# Mutational analysis of a minibinder against an HK97 gp10 family phage protein

The target is an HK97 gp10 family phage protein from Eubacteriales, or possibly one domain of it. Its binding site combines a short strand, the flanking loops and neighboring helices.

Target sequence: MFDKFGEFDSVEELNAKAAELKAAGEEKRLVELALENGLDKEDAEDYMDGCIPTLATTLSAAIGKLKVEAEDLKLKGVLADWVEEIKTMATEVPGMAGAIRKKGKDLAGYIAVTADSGYEHRAVVDKRIVAKTKQAKKIVGSHEFSIGIPDKKTRRELAREYYIGK

Starting minibinder, 78 residues: GHYTKAEAEELTKRRDELMAELEEAKDPKRKEEIADALYDLIHEMYKKGIITSEEFFAQIYWVLEKNGINLPFMFISD

All structures and binding changes described here are computational predictions rather than experimental observations. Each trial mutates the best binder so far, called the template, and is compared with it.

## 1. Leu64→Val and Phe75→Leu

With Leu64→Val and Phe75→Leu in place, the binder is predicted to underperform the template. Leu64, in the binder's third helix, rests against target Ile139. Phe75, in its strand, contacts target Gly118, Tyr119, Arg122 and Ser146. The variant cannot be placed reliably on the target, so the two reductions in size cannot be assessed separately.

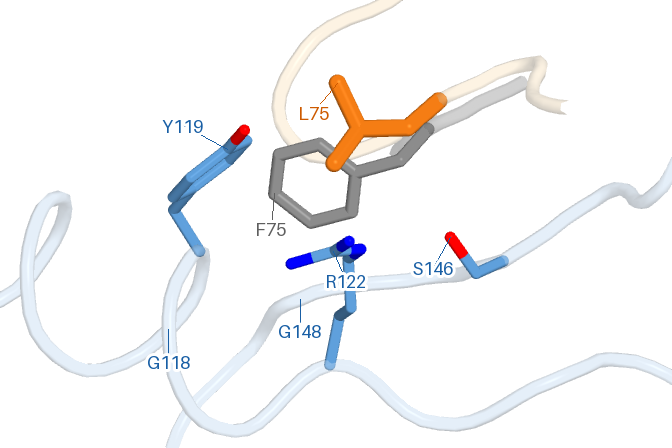
Phe75→Leu near target Tyr119, Arg122 and Ser146, with the old side chain gray, the new one orange and target residues blue. Only one of the repeated predictions is pictured each time, with dashes for its possible hydrogen bonds; a bond that most other predictions lack is treated as absent in the text.

## 2. Tyr39→Lys and Phe73→Met

Tyr39→Lys with Phe73→Met is a probable impairment in the model. Tyr39, in the binder's second helix, lies against target Lys138 and Ile139, while loop residue Phe73 sits among target Trp82, Ala115, Ile149 and their neighbors. No dependable binding arrangement emerges. Charge repulsion near target Lys138 or the loss of either ring could be responsible.

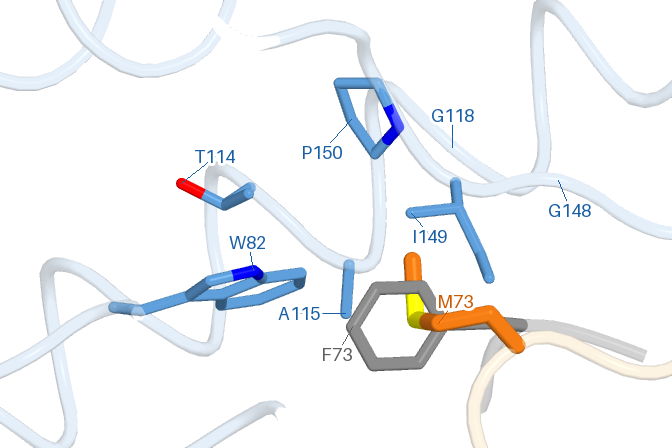
Phe73→Met near target Trp82, Ala115 and Ile149.

## 3. Phe75→Tyr and Asp78→Asn

For the Phe75→Tyr, Asp78→Asn variant, computed binding improves. Tyr75 keeps its contacts with target Tyr119 and Arg122 and its backbone hydrogen bond to target Ser146. At the binder's C terminus, Asp78 only grazes target His143 and Glu144, whereas Asn78 hydrogen-bonds to that histidine. Nearby, binder Phe73 gains contact with target Val78, and binder Glu32 forms a hydrogen bond to target Gln135. Removing a negative charge near the target's glutamate may help, but neither mutation is isolated. Both enter the template.

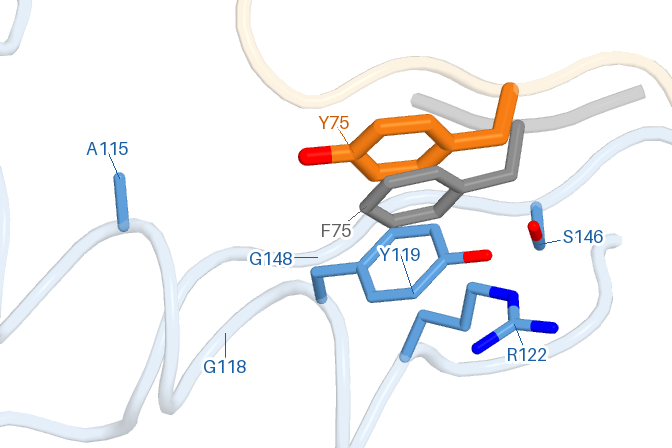
Phe75→Tyr near target Tyr119, Arg122 and Ser146.

## 4. Tyr39→Phe and Tyr75→Phe

Carrying Tyr39→Phe and Tyr75→Phe, the binder is expected to fall far short of the template. Each mutation removes a hydroxyl, one beside target Lys138 and Ile139, the other beside target Tyr119 and Arg122, and the complex becomes uncertain. Because the starting design accommodates Phe75, suspicion leans toward position 39, although the former contacts do not show why its hydroxyl would matter.

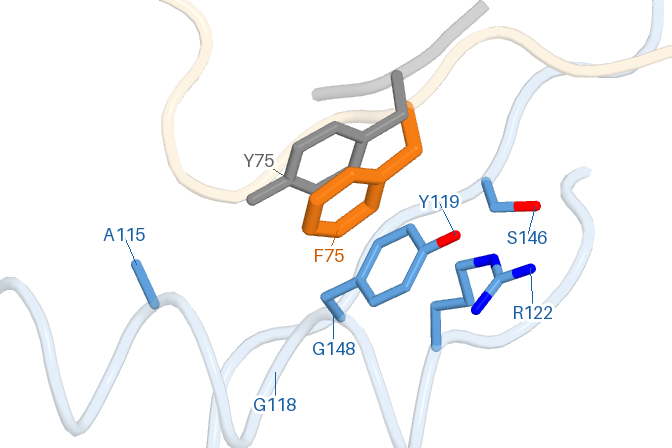
Tyr75→Phe near target Tyr119, Arg122 and Ser146.

## 5. Leu64→Phe and Phe73→Leu

Leu64→Phe with Phe73→Leu is predicted to be a severe impairment. In the template, Leu64 meets target Ile139, and Phe73 occupies a hydrophobic pocket formed by target Val78, Leu79, Trp82, Ala115 and Ile149. The variant has no trustworthy placement. Crowding at position 64, altered packing in the pocket, or both may contribute.

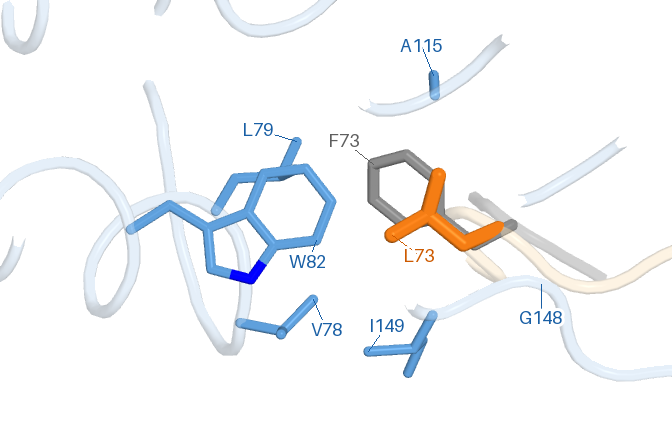
Phe73→Leu near target Val78, Leu79, Trp82, Ala115 and Ile149.

## 6. Leu64→Ala and Phe73→Gly

For the Leu64→Ala, Phe73→Gly variant, modelled binding weakens. Ala64 scarcely reaches target Ile139. Gly73 retains the backbone hydrogen bond to target Gly148 but gives up all side-chain packing in the pocket. Binder Pro72, Tyr75 and Ile76 pick up contacts with target Val78, Ser146 and Ile139, respectively, which apparently cannot replace the lost hydrophobic surface. The template stands.

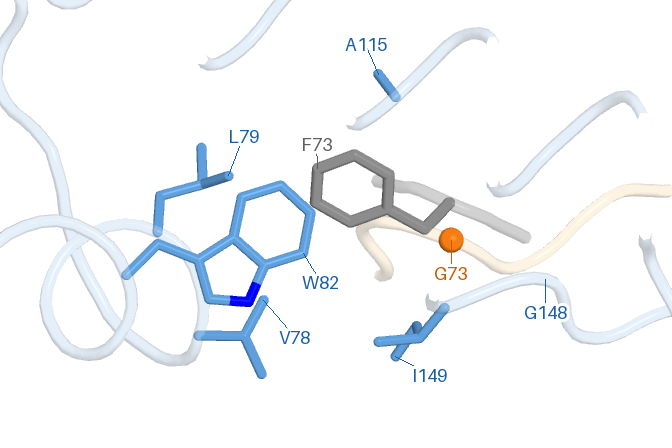
Phe73→Gly near target Val78, Trp82, Gly148 and Ile149.

## 7. Pro72→Phe

With Pro72→Phe, the binder is predicted to trail the template. This loop proline has no persistent target contact, whereas phenylalanine reaches target Ile111 and Ala115. The adjacent binder Phe73, however, trades packing against target Val78 for Gly148. Proline restricts the backbone and may hold the loop in a useful shape, a benefit that added contact does not necessarily repay.

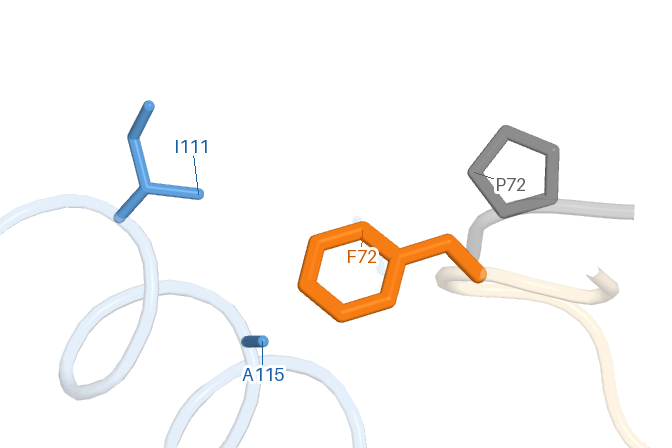
Pro72→Phe near target Ile111 and Ala115.

## 8. Leu64→Val

Leu64→Val is a probable improvement by computation. Both side chains lie against target Ile139, so the contacts do not explain the gain; the shorter valine may simply fit more comfortably. This result also points to Phe75→Leu as the likelier liability in trial 1, although the template has since changed. Val64 is carried forward.

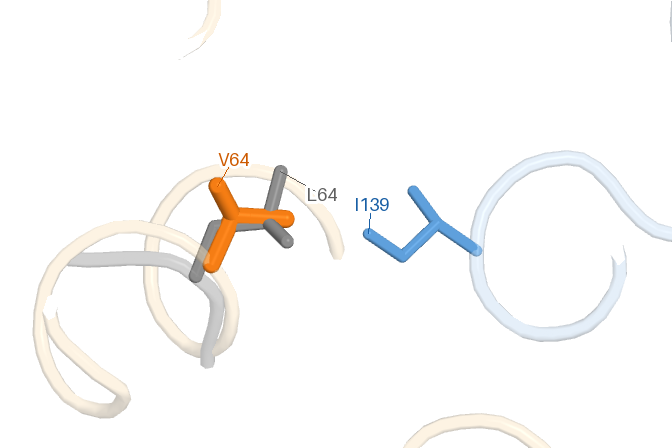
Leu64→Val beside target Ile139.

## 9. Met74→Gln and Asn78→Gln

For the Met74→Gln, Asn78→Gln variant, predicted binding is essentially unchanged. In the binder's strand, Gln74 lies against target Phe145 as methionine does, suggesting that a flexible polar chain can serve here. Gln78 loses the hydrogen bond to target His143 and only brushes that residue and Glu144. The bond may be dispensable, or the two effects may cancel. Neither mutation is kept.

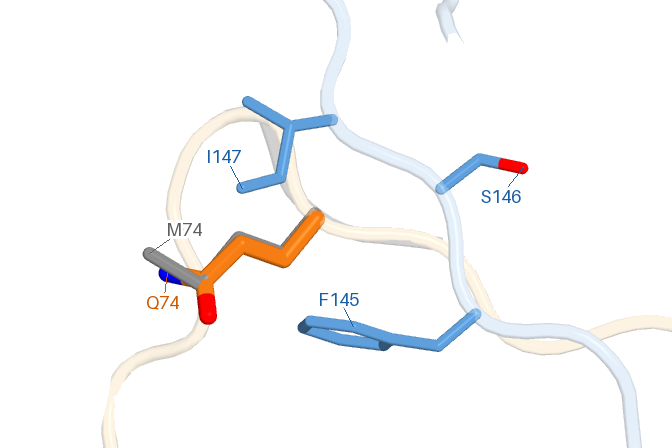
Met74→Gln near target Phe145, Ser146 and Ile147.

## 10. Phe73→Gly

With Phe73→Gly alone, the binder is expected to bind less well than the template. The backbone hydrogen bond to target Gly148 again survives, but packing against target Val78, Leu79, Trp82, Ala115 and Ile149 disappears. Binder Pro72 again meets target Val78. The isolated mutation supports a role for the ring in filling the pocket, although the flexibility of glycine may add to the cost.

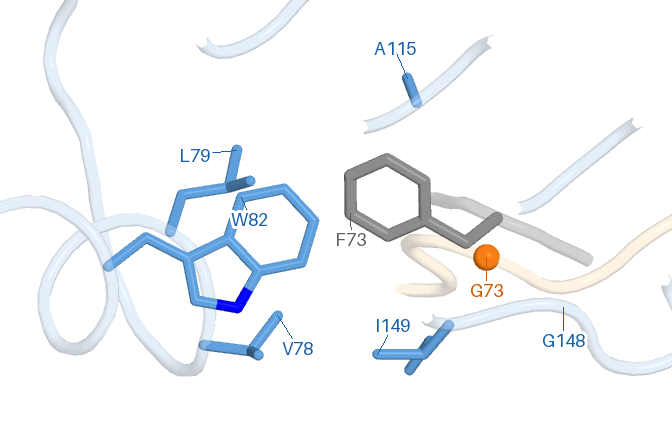
Phe73→Gly near target Val78, Leu79, Trp82, Ala115 and Ile149.

## 11. Met74→Phe

Met74→Phe is a likely impairment according to the model. Phe74 keeps the contact with target Phe145 and adds one with target Ile147, so lost packing is not an evident cause. A rigid ring may suit this face of the strand less well than the flexible chains of methionine and glutamine. Met74 remains.

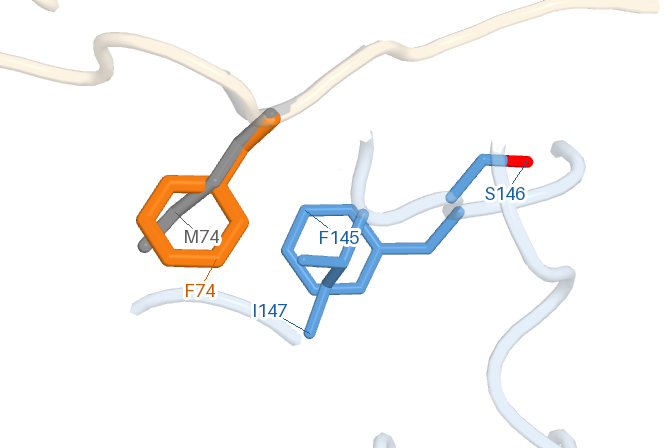
Met74→Phe near target Phe145 and Ile147.

## 12. Tyr39→Ile and Phe57→Asn

For the Tyr39→Ile, Phe57→Asn variant, computed binding is far weaker. The mutations remove the ring that covers target Lys138 and Ile139 and a ring in the binder's third helix that touches target His143. The resulting arrangement is too uncertain to interpret. Both new residues are also comparatively poor helix formers, so the binder's own fold might suffer.

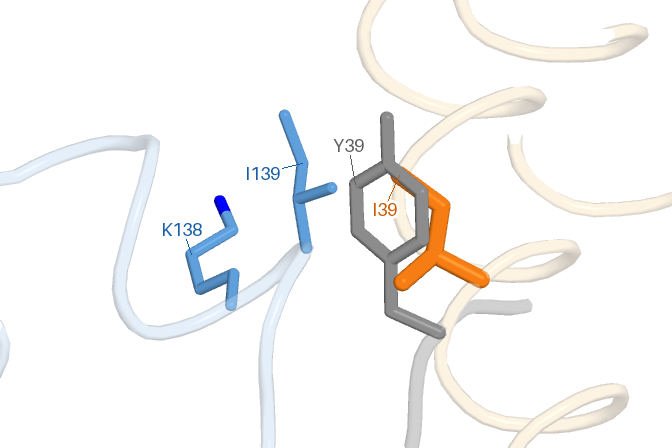
Tyr39→Ile near target Lys138 and Ile139.

## 13. His43→Trp and Tyr75→Ile

With His43→Trp and Tyr75→Ile, the binder is predicted to perform far below the template. His43, in the second helix, hydrogen-bonds to the backbone of target Ile139, and Tyr75 lies against target Tyr119 and Arg122. No reliable complex is obtained. Tryptophan may be too bulky to reproduce the hydrogen bond, and isoleucine lacks a flat face for the target's ring and guanidinium group; either could account for the result.

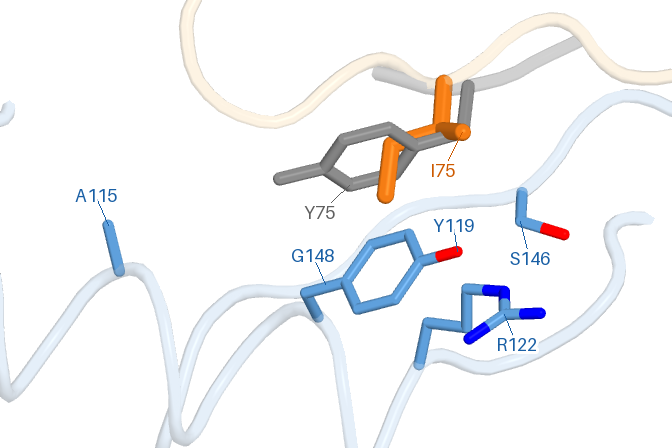
Tyr75→Ile near target Tyr119, Arg122 and Ser146.

## 14. Phe56→Met and Phe57→Leu

Phe56→Met with Phe57→Leu is predicted to make little difference. Both phenylalanines, in the third helix, touch target His143. Met56 preserves that contact, whereas Leu57 has no lasting target partner. Aromatic rings therefore seem unnecessary here when sizable hydrophobic residues replace them. The template is retained.

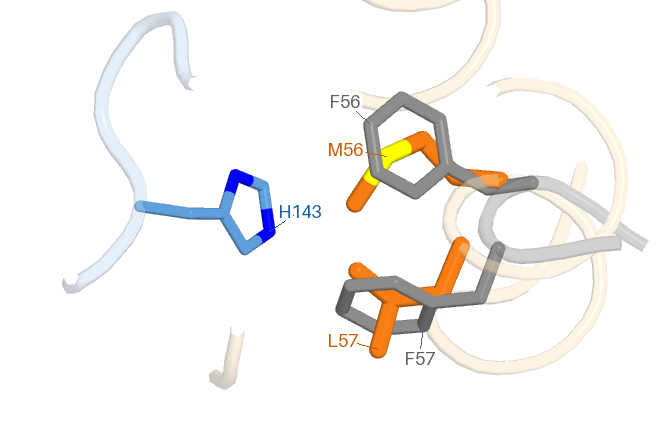
Phe56→Met and Phe57→Leu near target His143.

## 15. Pro72→Phe

For Pro72→Phe, now alongside Val64, modelled binding is weaker. As in trial 7, the ring reaches target Ile111 and Ala115 while binder Phe73 loses target Val78. The recurrence is consistent with a disturbed fit in the adjacent pocket.

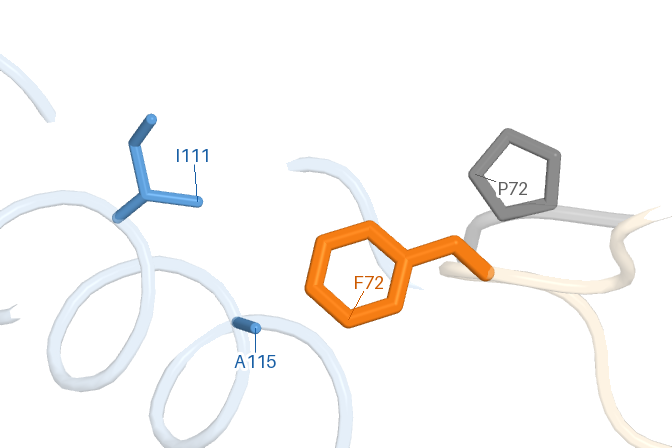
Pro72→Phe beside target Ile111 and Ala115.

## 16. Phe57→Ala

With Phe57→Ala, the binder is expected to lag behind the template. Contact with target His143 is lost, and the salt bridge to target Lys138 passes from binder Asp40 to Asp36. Since Leu57 also lacks the histidine contact without an overall penalty in trial 14, the bulk at position 57 may matter more for supporting the binder's helices.

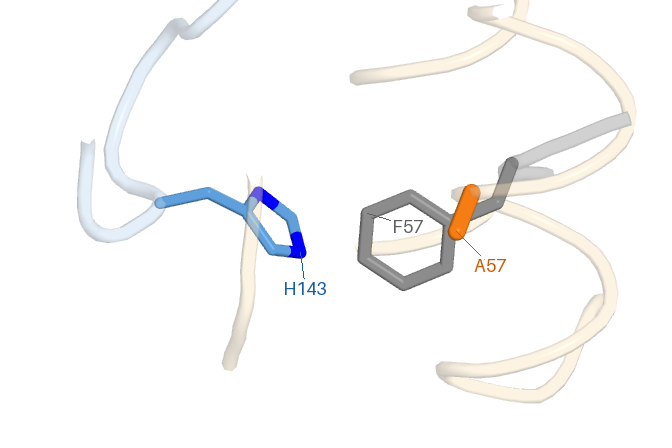
Phe57→Ala near target His143.

## 17. Asp40→Glu and Tyr46→Asp

Asp40→Glu with Tyr46→Asp is predicted to be a large improvement. Both lie in the second helix. Tyr46 rests against target His143, whereas Asp46 hydrogen-bonds to it, and binder Phe57 and Ile76 lose contact with that histidine. Glu40 makes no persistent target contact, leaving binder Asp36 to take over the salt bridge to target Lys138. A carboxylate is a plausible partner for histidine, but the gain cannot be assigned to one mutation. Both are kept.

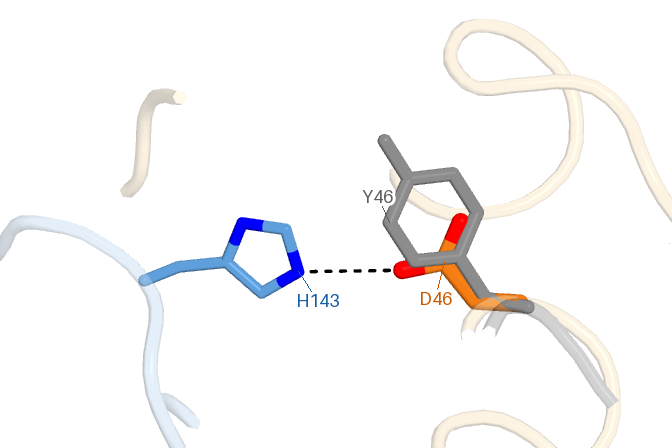
Tyr46→Asp beside target His143.

## Final design and target preferences

The best design overall is that of trial 17, which combines Asp40→Glu, Tyr46→Asp, Leu64→Val, Phe75→Tyr and Asp78→Asn. Its interface is modelled with confidence, and it is predicted to bind far better than the starting design.

Final sequence: GHYTKAEAEELTKRRDELMAELEEAKDPKRKEEIADALYELIHEMDKKGIITSEEFFAQIYWVVEKNGINLPFMYISN

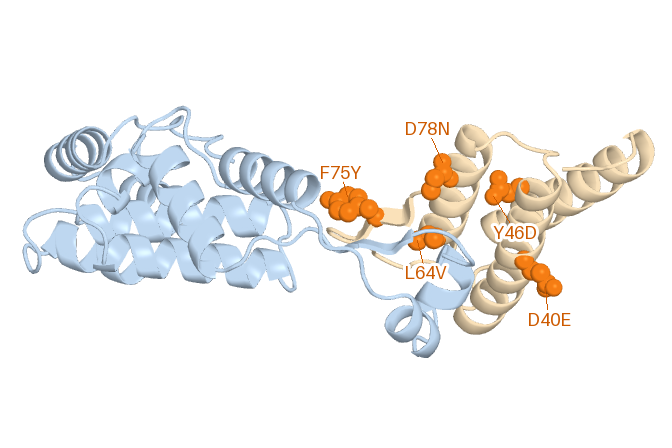
The final complex, with the target pale blue, the binder pale orange and side chains that differ from the start shown as orange spheres.

The predictions favor a binder strand that pairs with the target's backbone, through hydrogen bonds from binder residues 73, 75 and 77 to target Gly148, Ser146 and Glu144. They favor phenylalanine at 73 in the pocket around target Trp82, preceded by proline, then a flexible chain at 74 against target Phe145 and an aromatic ring at 75 against target Tyr119 and Arg122.

Around target Lys138 and Ile139, the preferred binder offers an acidic partner for the lysine, a compact valine at 64, and Tyr39 and His43, although these last two are only tested in paired mutations. At target His143, the predictions favor the hydrogen-bonding Asp46, introduced together with Glu40, and sizable hydrophobic residues at binder positions 56 and 57.

The predictions argue against emptying the pocket at 73, trimming position 57 to alanine, and placing phenylalanine at 72 or 74, where additional contacts accompany weaker computed binding.